# Side-chain requirements of a minibinder against a response regulatory domain

The target is a response regulatory domain-containing protein from Alphaproteobacteria, possibly a single domain of it: MSAELADVRVLIVEDEYLIALELAAALEDQGVAVIGPATTLAEAEALCRNTDGIDGAILDIDLRGEPVYPLADALRDNAVPFLFSTGCDASQIPARFIDVPRCEKPAGSAEVLRQFTRNLQLGGDAVTS

The starting design is a 63-residue minibinder: QSLKEFIFRVYKSFKTVEDRKIFVEIARDMPGFGVKEKQMKEILEFGLTDLKEMRKLWEELKQ

Structure prediction before any mutation:
Amino acid sequence: MSAELADVRVLIVEDEYLIALELAAALEDQGVAVIGPATTLAEAEALCRNTDGIDGAILDIDLRGEPVYPLADALRDNAVPFLFSTGCDASQIPARFIDVPRCEKPAGSAEVLRQFTRNLQLGGDAVTS
Amino acid sequence: QSLKEFIFRVYKSFKTVEDRKIFVEIARDMPGFGVKEKQMKEILEFGLTDLKEMRKLWEELKQ
Repeated sequence: MSAELADVRVLIVEDEYLIALELAAALEDQGVAVIGPATTLAEAEALCRNTDGIDGAILDIDLRGEPVYPLADALRDNAVPFLFSTGCDASQIPARFIDVPRCEKPAGSAEVLRQFTRNLQLGGDAVTS
Repeated sequence: QSLKEFIFRVYKSFKTVEDRKIFVEIARDMPGFGVKEKQMKEILEFGLTDLKEMRKLWEELKQ
């Protein structure tokens, strides 16, 4: 197994905590340092403020009544790559995020990991800009 | 303390990724087999002293 993600620090933002921990465990198994997971936008914002060196993020767009998009803007301002984890209603993603990779729920943690690895250019296609 | 807070605290208390994976595997399976949240906390609390034994029992119960 490749250690291509070793020492990569990834923020997970997901309000369904068993899903969040399943994903965290899958990433940790690949050597990723998981930040969080955060189950609310406020918790995610605090982690971004207080954590040195975030290399990527996985953002659930279906955070219970809280738009994740201001956080996505902040991550982009800091050149942190991210992907969206989406539910049934991905059509509401603002146009400014059209290039951001998406994983459909209920995606297994393996599929999220595949998409994230590809997005980070650590052994996948270099199709993001 | 809610089930969420309990599960996060227990998850983070494990020192190895293997233990974290076992714990999450068991907890994630429980709702799909009809285990309600109240029962989940009771089962997980009971099994914390020996995670490998809890996993073994859980696999037997799923049969």

The site centers on a target helix that runs from the hydrophobic Y17, L18 and L21, past E22 and A25, to the acidic E28 and D29. Neighboring target loops contribute G36, P37 and T39. The binder meets this surface with the first two of its three helices.

All structures and changes in binding described here come from computation, not experiment. Each variant is compared with the baseline, the best design up to that point.

## 1. A27L and K38E

Binder A27, in helix 2, only grazes target L18, while K38, in helix 3, has no lasting contact. With A27L and K38E, predicted binding is essentially unchanged, and neither edit is kept.

The new leucine rests against target Y17, and the glutamate makes no steady contact. Binder K4 trades its hydrogen bond with target T39 for one with the D15 backbone, and some packing on target Y17 and L18 is lost. Gains and losses may simply cancel.

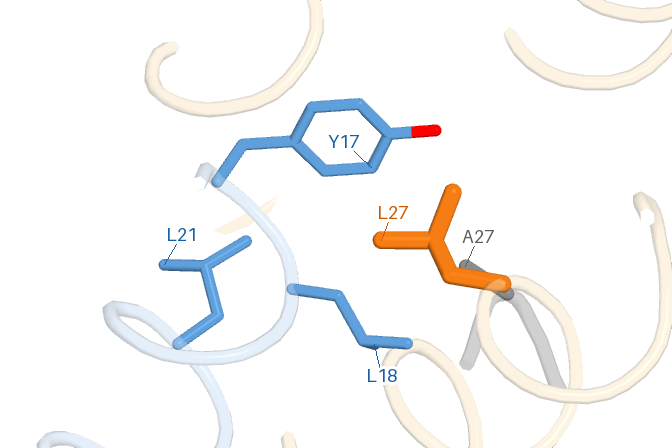
Binder edit A27L beside target Y17, L18 and L21, with the old side chain in gray, the new one in orange and target residues in blue. Dashes in these pictures mark polar contacts in a single prediction; the text counts only contacts that most of the models share.

## 2. V17R

Binder V17, in helix 2, lies against target E28 and D29. V17R is predicted to bind far worse and is discarded.

No reliable bound arrangement emerges. Although arginine complements the nearby acids in charge, it is probably too long for the space that valine fills.

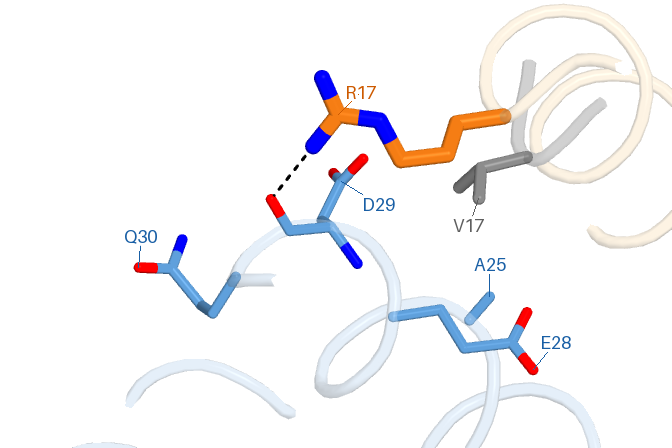
Binder edit V17R with target A25, E28, D29 and Q30.

## 3. L3V and K12L

In helix 1, binder L3 brushes target Y17, and binder K12 hydrogen-bonds to the backbone of target G36. Combining L3V with K12L is computed to be strongly unfavorable, so the baseline stands.

The variant cannot be placed on the target with confidence. A leucine side chain cannot donate lysine's hydrogen bond, which is a plausible cause, although L3V may contribute.

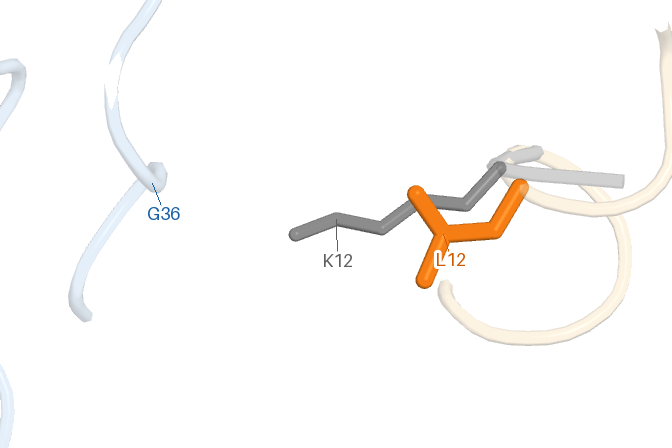
Binder edit K12L near target G36, with the variant superimposed on the baseline pose.

## 4. F8T

F8T replaces a helix 1 ring that nestles among target Y17, L21 and P37. The edit is predicted to diminish binding sharply and is not retained.

Threonine scarcely reaches target L21, and binder R28 stops packing against target E22. A small polar side chain probably leaves this hydrophobic patch uncovered.

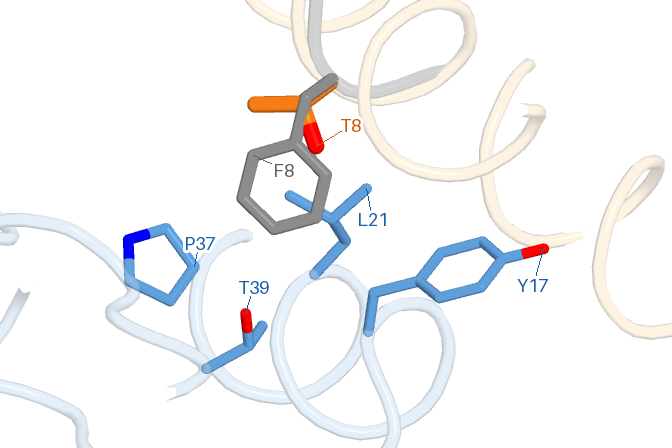
Binder edit F8T among target Y17, L21, P37 and T39.

## 5. I7T and E37P

Binder I7, in helix 1, sits against target Y17 and L18, while binder E37, in helix 3, skims that tyrosine. The variant carrying I7T and E37P is predicted to bind much worse and is set aside.

Threonine keeps target Y17 but loses L18, which binder P31 and M40 now touch. Binder R28 loses its packing on target E22, and the new proline has no steady partner. Reduced hydrophobic cover, a helix disturbed by proline, or both could be responsible.

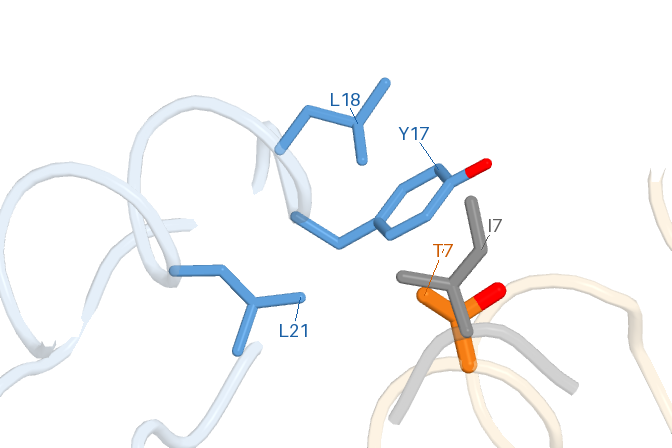
Binder edit I7T with target Y17, L18 and L21.

## 6. Y11A

Binder Y11, in helix 1, covers target L21 and A25 and hydrogen-bonds to target E28 and the A25 backbone. Y11A is computed to be highly unfavorable, and tyrosine stays.

The model yields no dependable complex. Alanine removes both the ring and the hydroxyl, which seem well suited to the boundary between the site's hydrophobic and acidic parts.

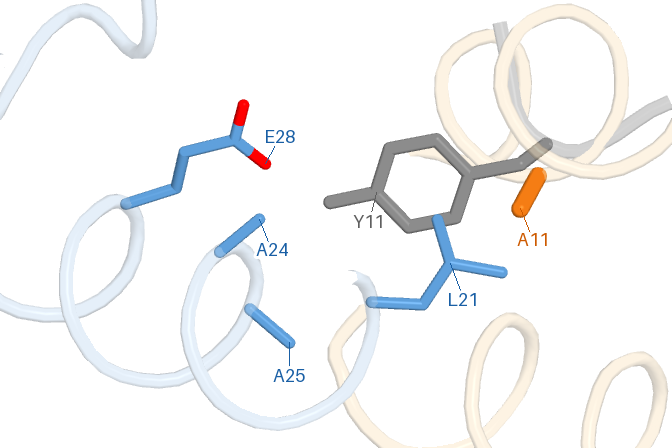
Binder edit Y11A with target L21, A24, A25 and E28.

## 7. K4R and Y11H

K4R alters a helix 1 lysine that leans on target Y17 and T39 and hydrogen-bonds to the latter. Y11H replaces the tyrosine that engages target L21, A25 and E28. Together they are predicted to diminish binding greatly, and both are dropped.

The binding geometry is uncertain. Histidine may be too short and polar to stand in for tyrosine, consistent with Y11A, but its effect cannot be separated from the arginine's.

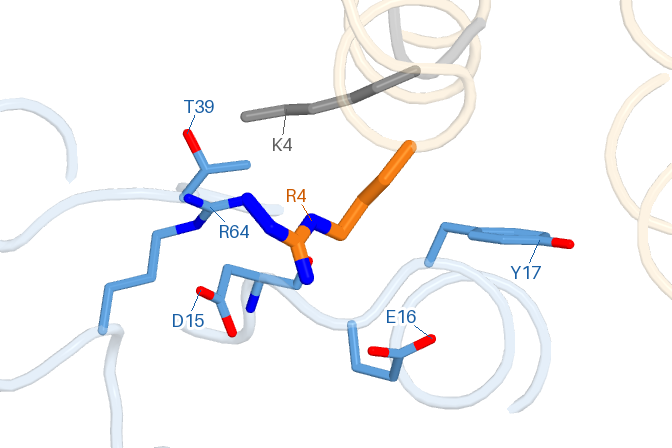
Binder edit K4R near target D15, E16, Y17, T39 and R64.

## 8. K4E and F8L

K4E reverses the binder's charge beside target Y17 and T39, and F8L removes the ring touching target Y17, L21 and P37. This variant is predicted to bind far worse, leaving the baseline in place.

No trustworthy pose is found. The glutamate may be repelled by target D15 and E16, and leucine may cover too little surface, but neither edit is tested alone.

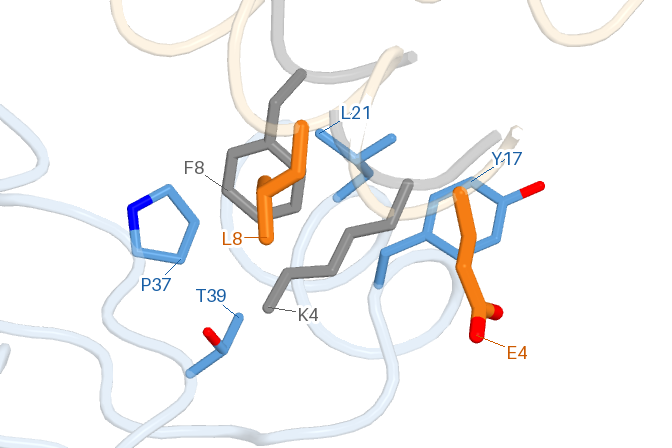
Binder edits F8L and K4E with target Y17, L21, P37 and T39.

## 9. K4S

K4S shortens the binder lysine that contacts target Y17 and T39. The edit is computed to be unfavorable and is not adopted.

Serine hardly reaches either residue. Packing shifts elsewhere, binder K12 loses its hydrogen bond to target G36, and binder E5 comes close to the like-charged target E43. Lysine's reach and charge may help position helix 1 against the target's loops.

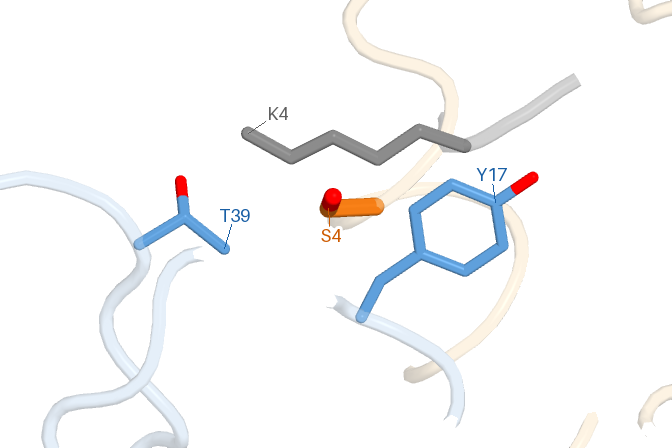
Binder edit K4S beside target Y17 and T39.

## 10. R20D

Binder R20, in helix 2, lies along target E28 and forms a salt bridge with it. R20D is predicted to diminish binding severely, so arginine remains.

The variant has no well-defined placement. The likely explanation is electrostatic, since aspartate removes the salt bridge and presents a negative charge to an acidic surface.

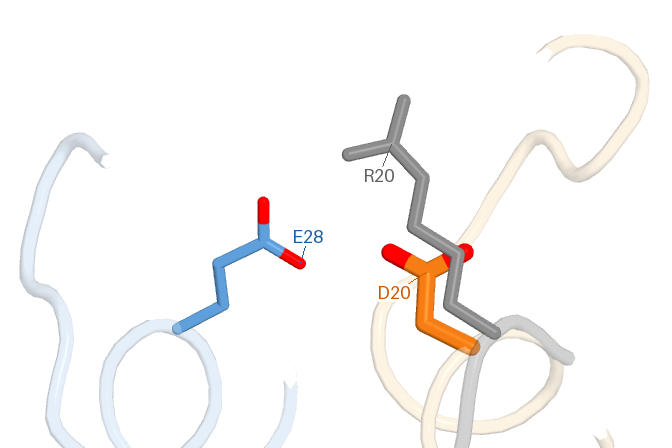
Binder edit R20D near target E28, with the variant overlaid on the baseline pose.

## 11. V17A and A27D

V17A trims the binder valine touching target E28 and D29, while A27D replaces the alanine grazing target L18. The pair is computed to be strongly unfavorable and is discarded.

No convincing complex results. Lost packing at binder position 17 and a charge beside the target's hydrophobic patch are both plausible causes.

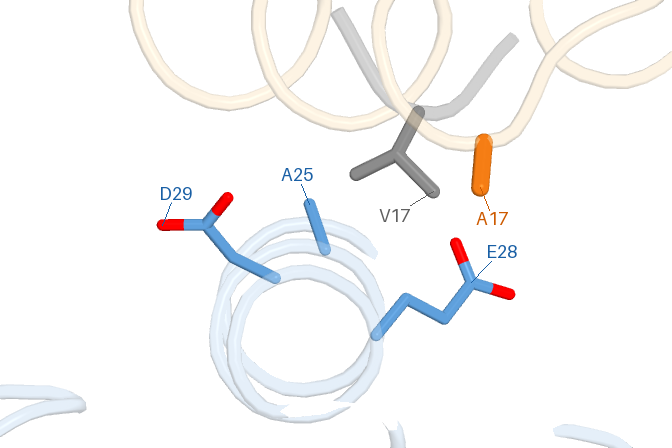
Binder edit V17A with target A25, E28 and D29, with the variant placed in the baseline pose.

## 12. A27L and F46I

A27L again replaces the binder alanine near target L18, this time with F46I, at a helix 3 position lacking steady target contact. The variant is predicted to bind better and becomes the baseline, carrying both edits forward.

Leucine packs against target Y17, while the isoleucine stays off the interface. Binder F8 and Y11 gain contacts with target A20 and A24, respectively, and binder K4 leaves target Y17 and T39 to hydrogen-bond with the D15 backbone. The added hydrophobic packing may help, but A27L with K38E makes a similar contact without a predicted gain. F46I may therefore act through the binder's fold, or K38E may mask a benefit of leucine.

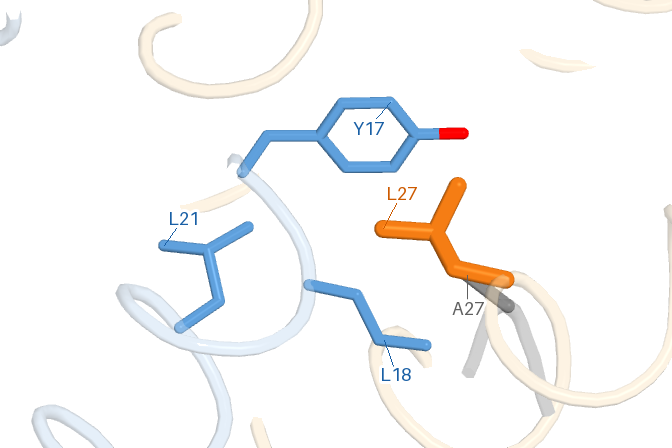
Binder edit A27L with target Y17, L18 and L21.

## 13. Q39I

Binder Q39, in helix 3, makes no persistent contact with the target. Q39I is predicted to bind far worse and is not kept.

Isoleucine also lacks a steady partner, and binder K4 regains packing on target Y17. These contacts do not explain the loss.

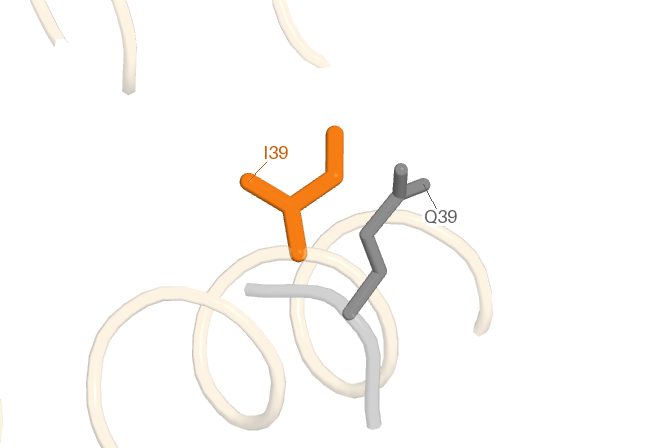
Binder edit Q39I, with the earlier binder superimposed on the new pose and no target residue near enough to draw.

## 14. V17A

V17A now appears alone, shortening the binder valine against target E28 and D29. It is predicted to diminish binding, and valine stays.

Alanine only brushes the two acids, which suggests that packing matters even on this charged surface. The larger loss in variant 11 hints at an added cost from A27D, although the baselines differ.

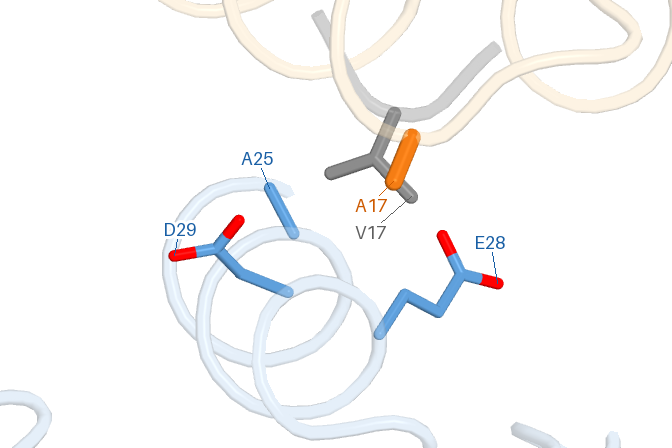
Binder edit V17A beside target A25, E28 and D29.

## 15. V17I

V17I adds one carbon to the same binder side chain facing target E28 and D29. The edit is computed to be roughly neutral, so the baseline is unchanged.

Isoleucine preserves both contacts and also reaches target A25. Alongside the alanine and arginine variants, this suggests that a medium-sized branched side chain fits best, and that an extra contact need not bring a gain.

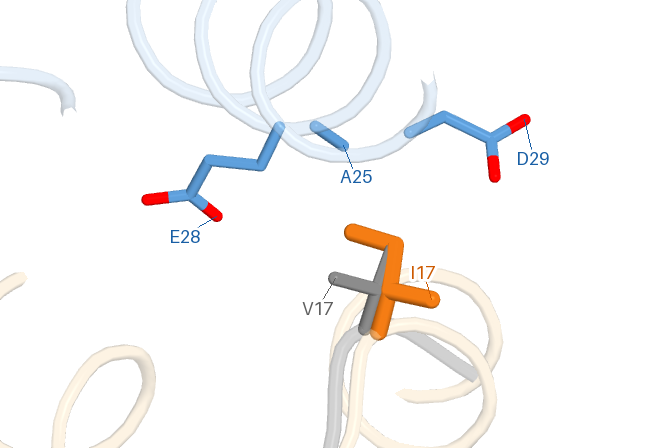
Binder edit V17I beside target A25, E28 and D29.

## 16. K21Q and L27F

In helix 2, binder K21 forms a salt bridge with target D29, and binder L27 rests on target Y17. With K21Q and L27F, the design is predicted to bind much worse, and neither edit is retained.

Glutamine loses the salt bridge, and phenylalanine merely skims target Y17 and L18. Binder K12 switches from target G36 to E28 and the V34 backbone. The missing charge, a poorly fitting ring, or both may account for the result.

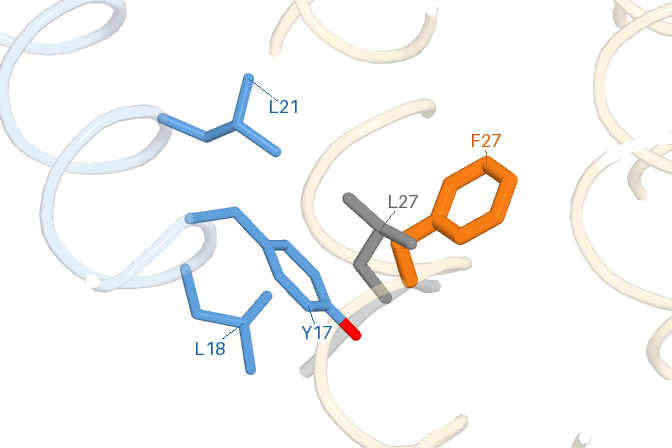
Binder edit L27F with target Y17, L18 and L21.

## 17. P31Q

Binder P31, in helix 2, has no stable contact with the target. P31Q is predicted to boost binding and joins the baseline.

Glutamine lies against target L18, probably using its methylene groups to extend coverage of the hydrophobic patch. Removing proline may also relax the local backbone.

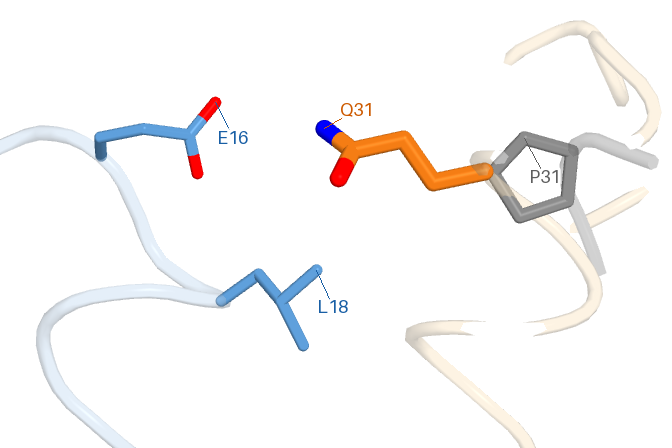
Binder edit P31Q near target E16 and L18.

## 18. I7V

I7V removes one carbon from the binder isoleucine resting on target Y17. Predicted binding stays about the same, and the baseline keeps isoleucine.

Valine maintains that contact, suggesting that either branched hydrophobic residue serves here.

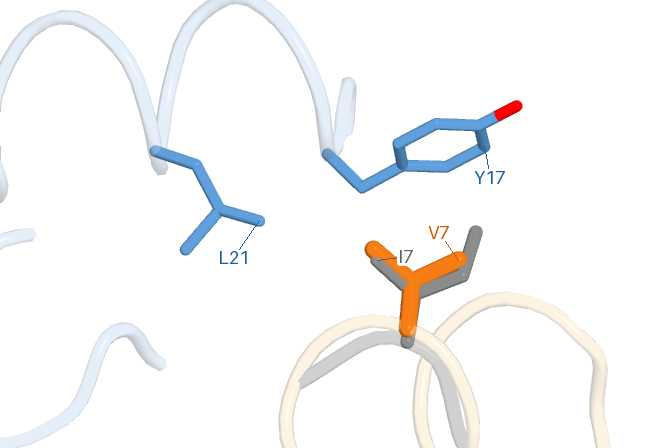
Binder edit I7V with target Y17 and L21.

## The final design and what the target favors

The best design carries A27L, P31Q and F46I and is predicted to bind far better than the starting design, with a confidently modelled interface.

Its sequence is: QSLKEFIFRVYKSFKTVEDRKIFVEILRDMQGFGVKEKQMKEILEIGLTDLKEMRKLWEELKQ

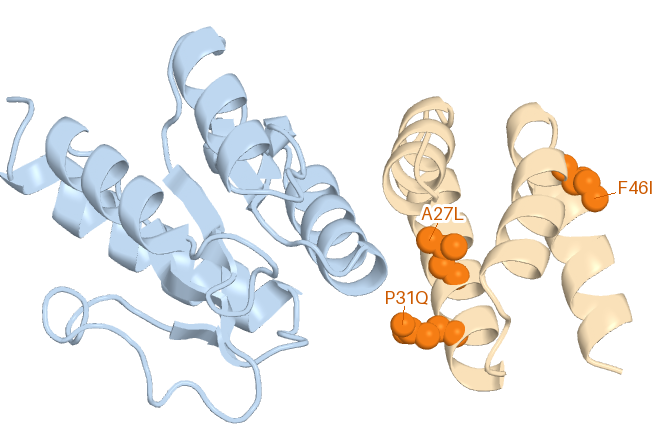
The final complex, with the target in pale blue, the binder in pale orange and the side chains changed by A27L, P31Q and F46I as orange spheres.

The predictions favor an aromatic core on binder helix 1. Binder F8 covers target Y17, A20, L21, P37 and T39, while binder Y11 combines packing on target L21 and A25 with hydrogen bonds to E28 and the A25 backbone. Around target Y17 and L18, they favor isoleucine or valine at binder position 7 and glutamine at 31, with leucine at 27 favored only in combination with F46I. Binder V24 and M40 add packing but are never varied.

The acidic part of the site appears to call for positive charge, with binder R20, K21 and R28 pairing with target E28, D29 and E22, respectively, though only R20 is tested alone. Binder position 17 is best served by valine or isoleucine, and lysines at 4 and 12 reach the target backbone at D15 and G36.

The predictions argue against shrinking the binder's two interface aromatics, placing an acid at position 20, shortening K4, or using alanine or arginine at 17. They also disfavor Q39I, so positions outside the interface cannot be assumed free to change.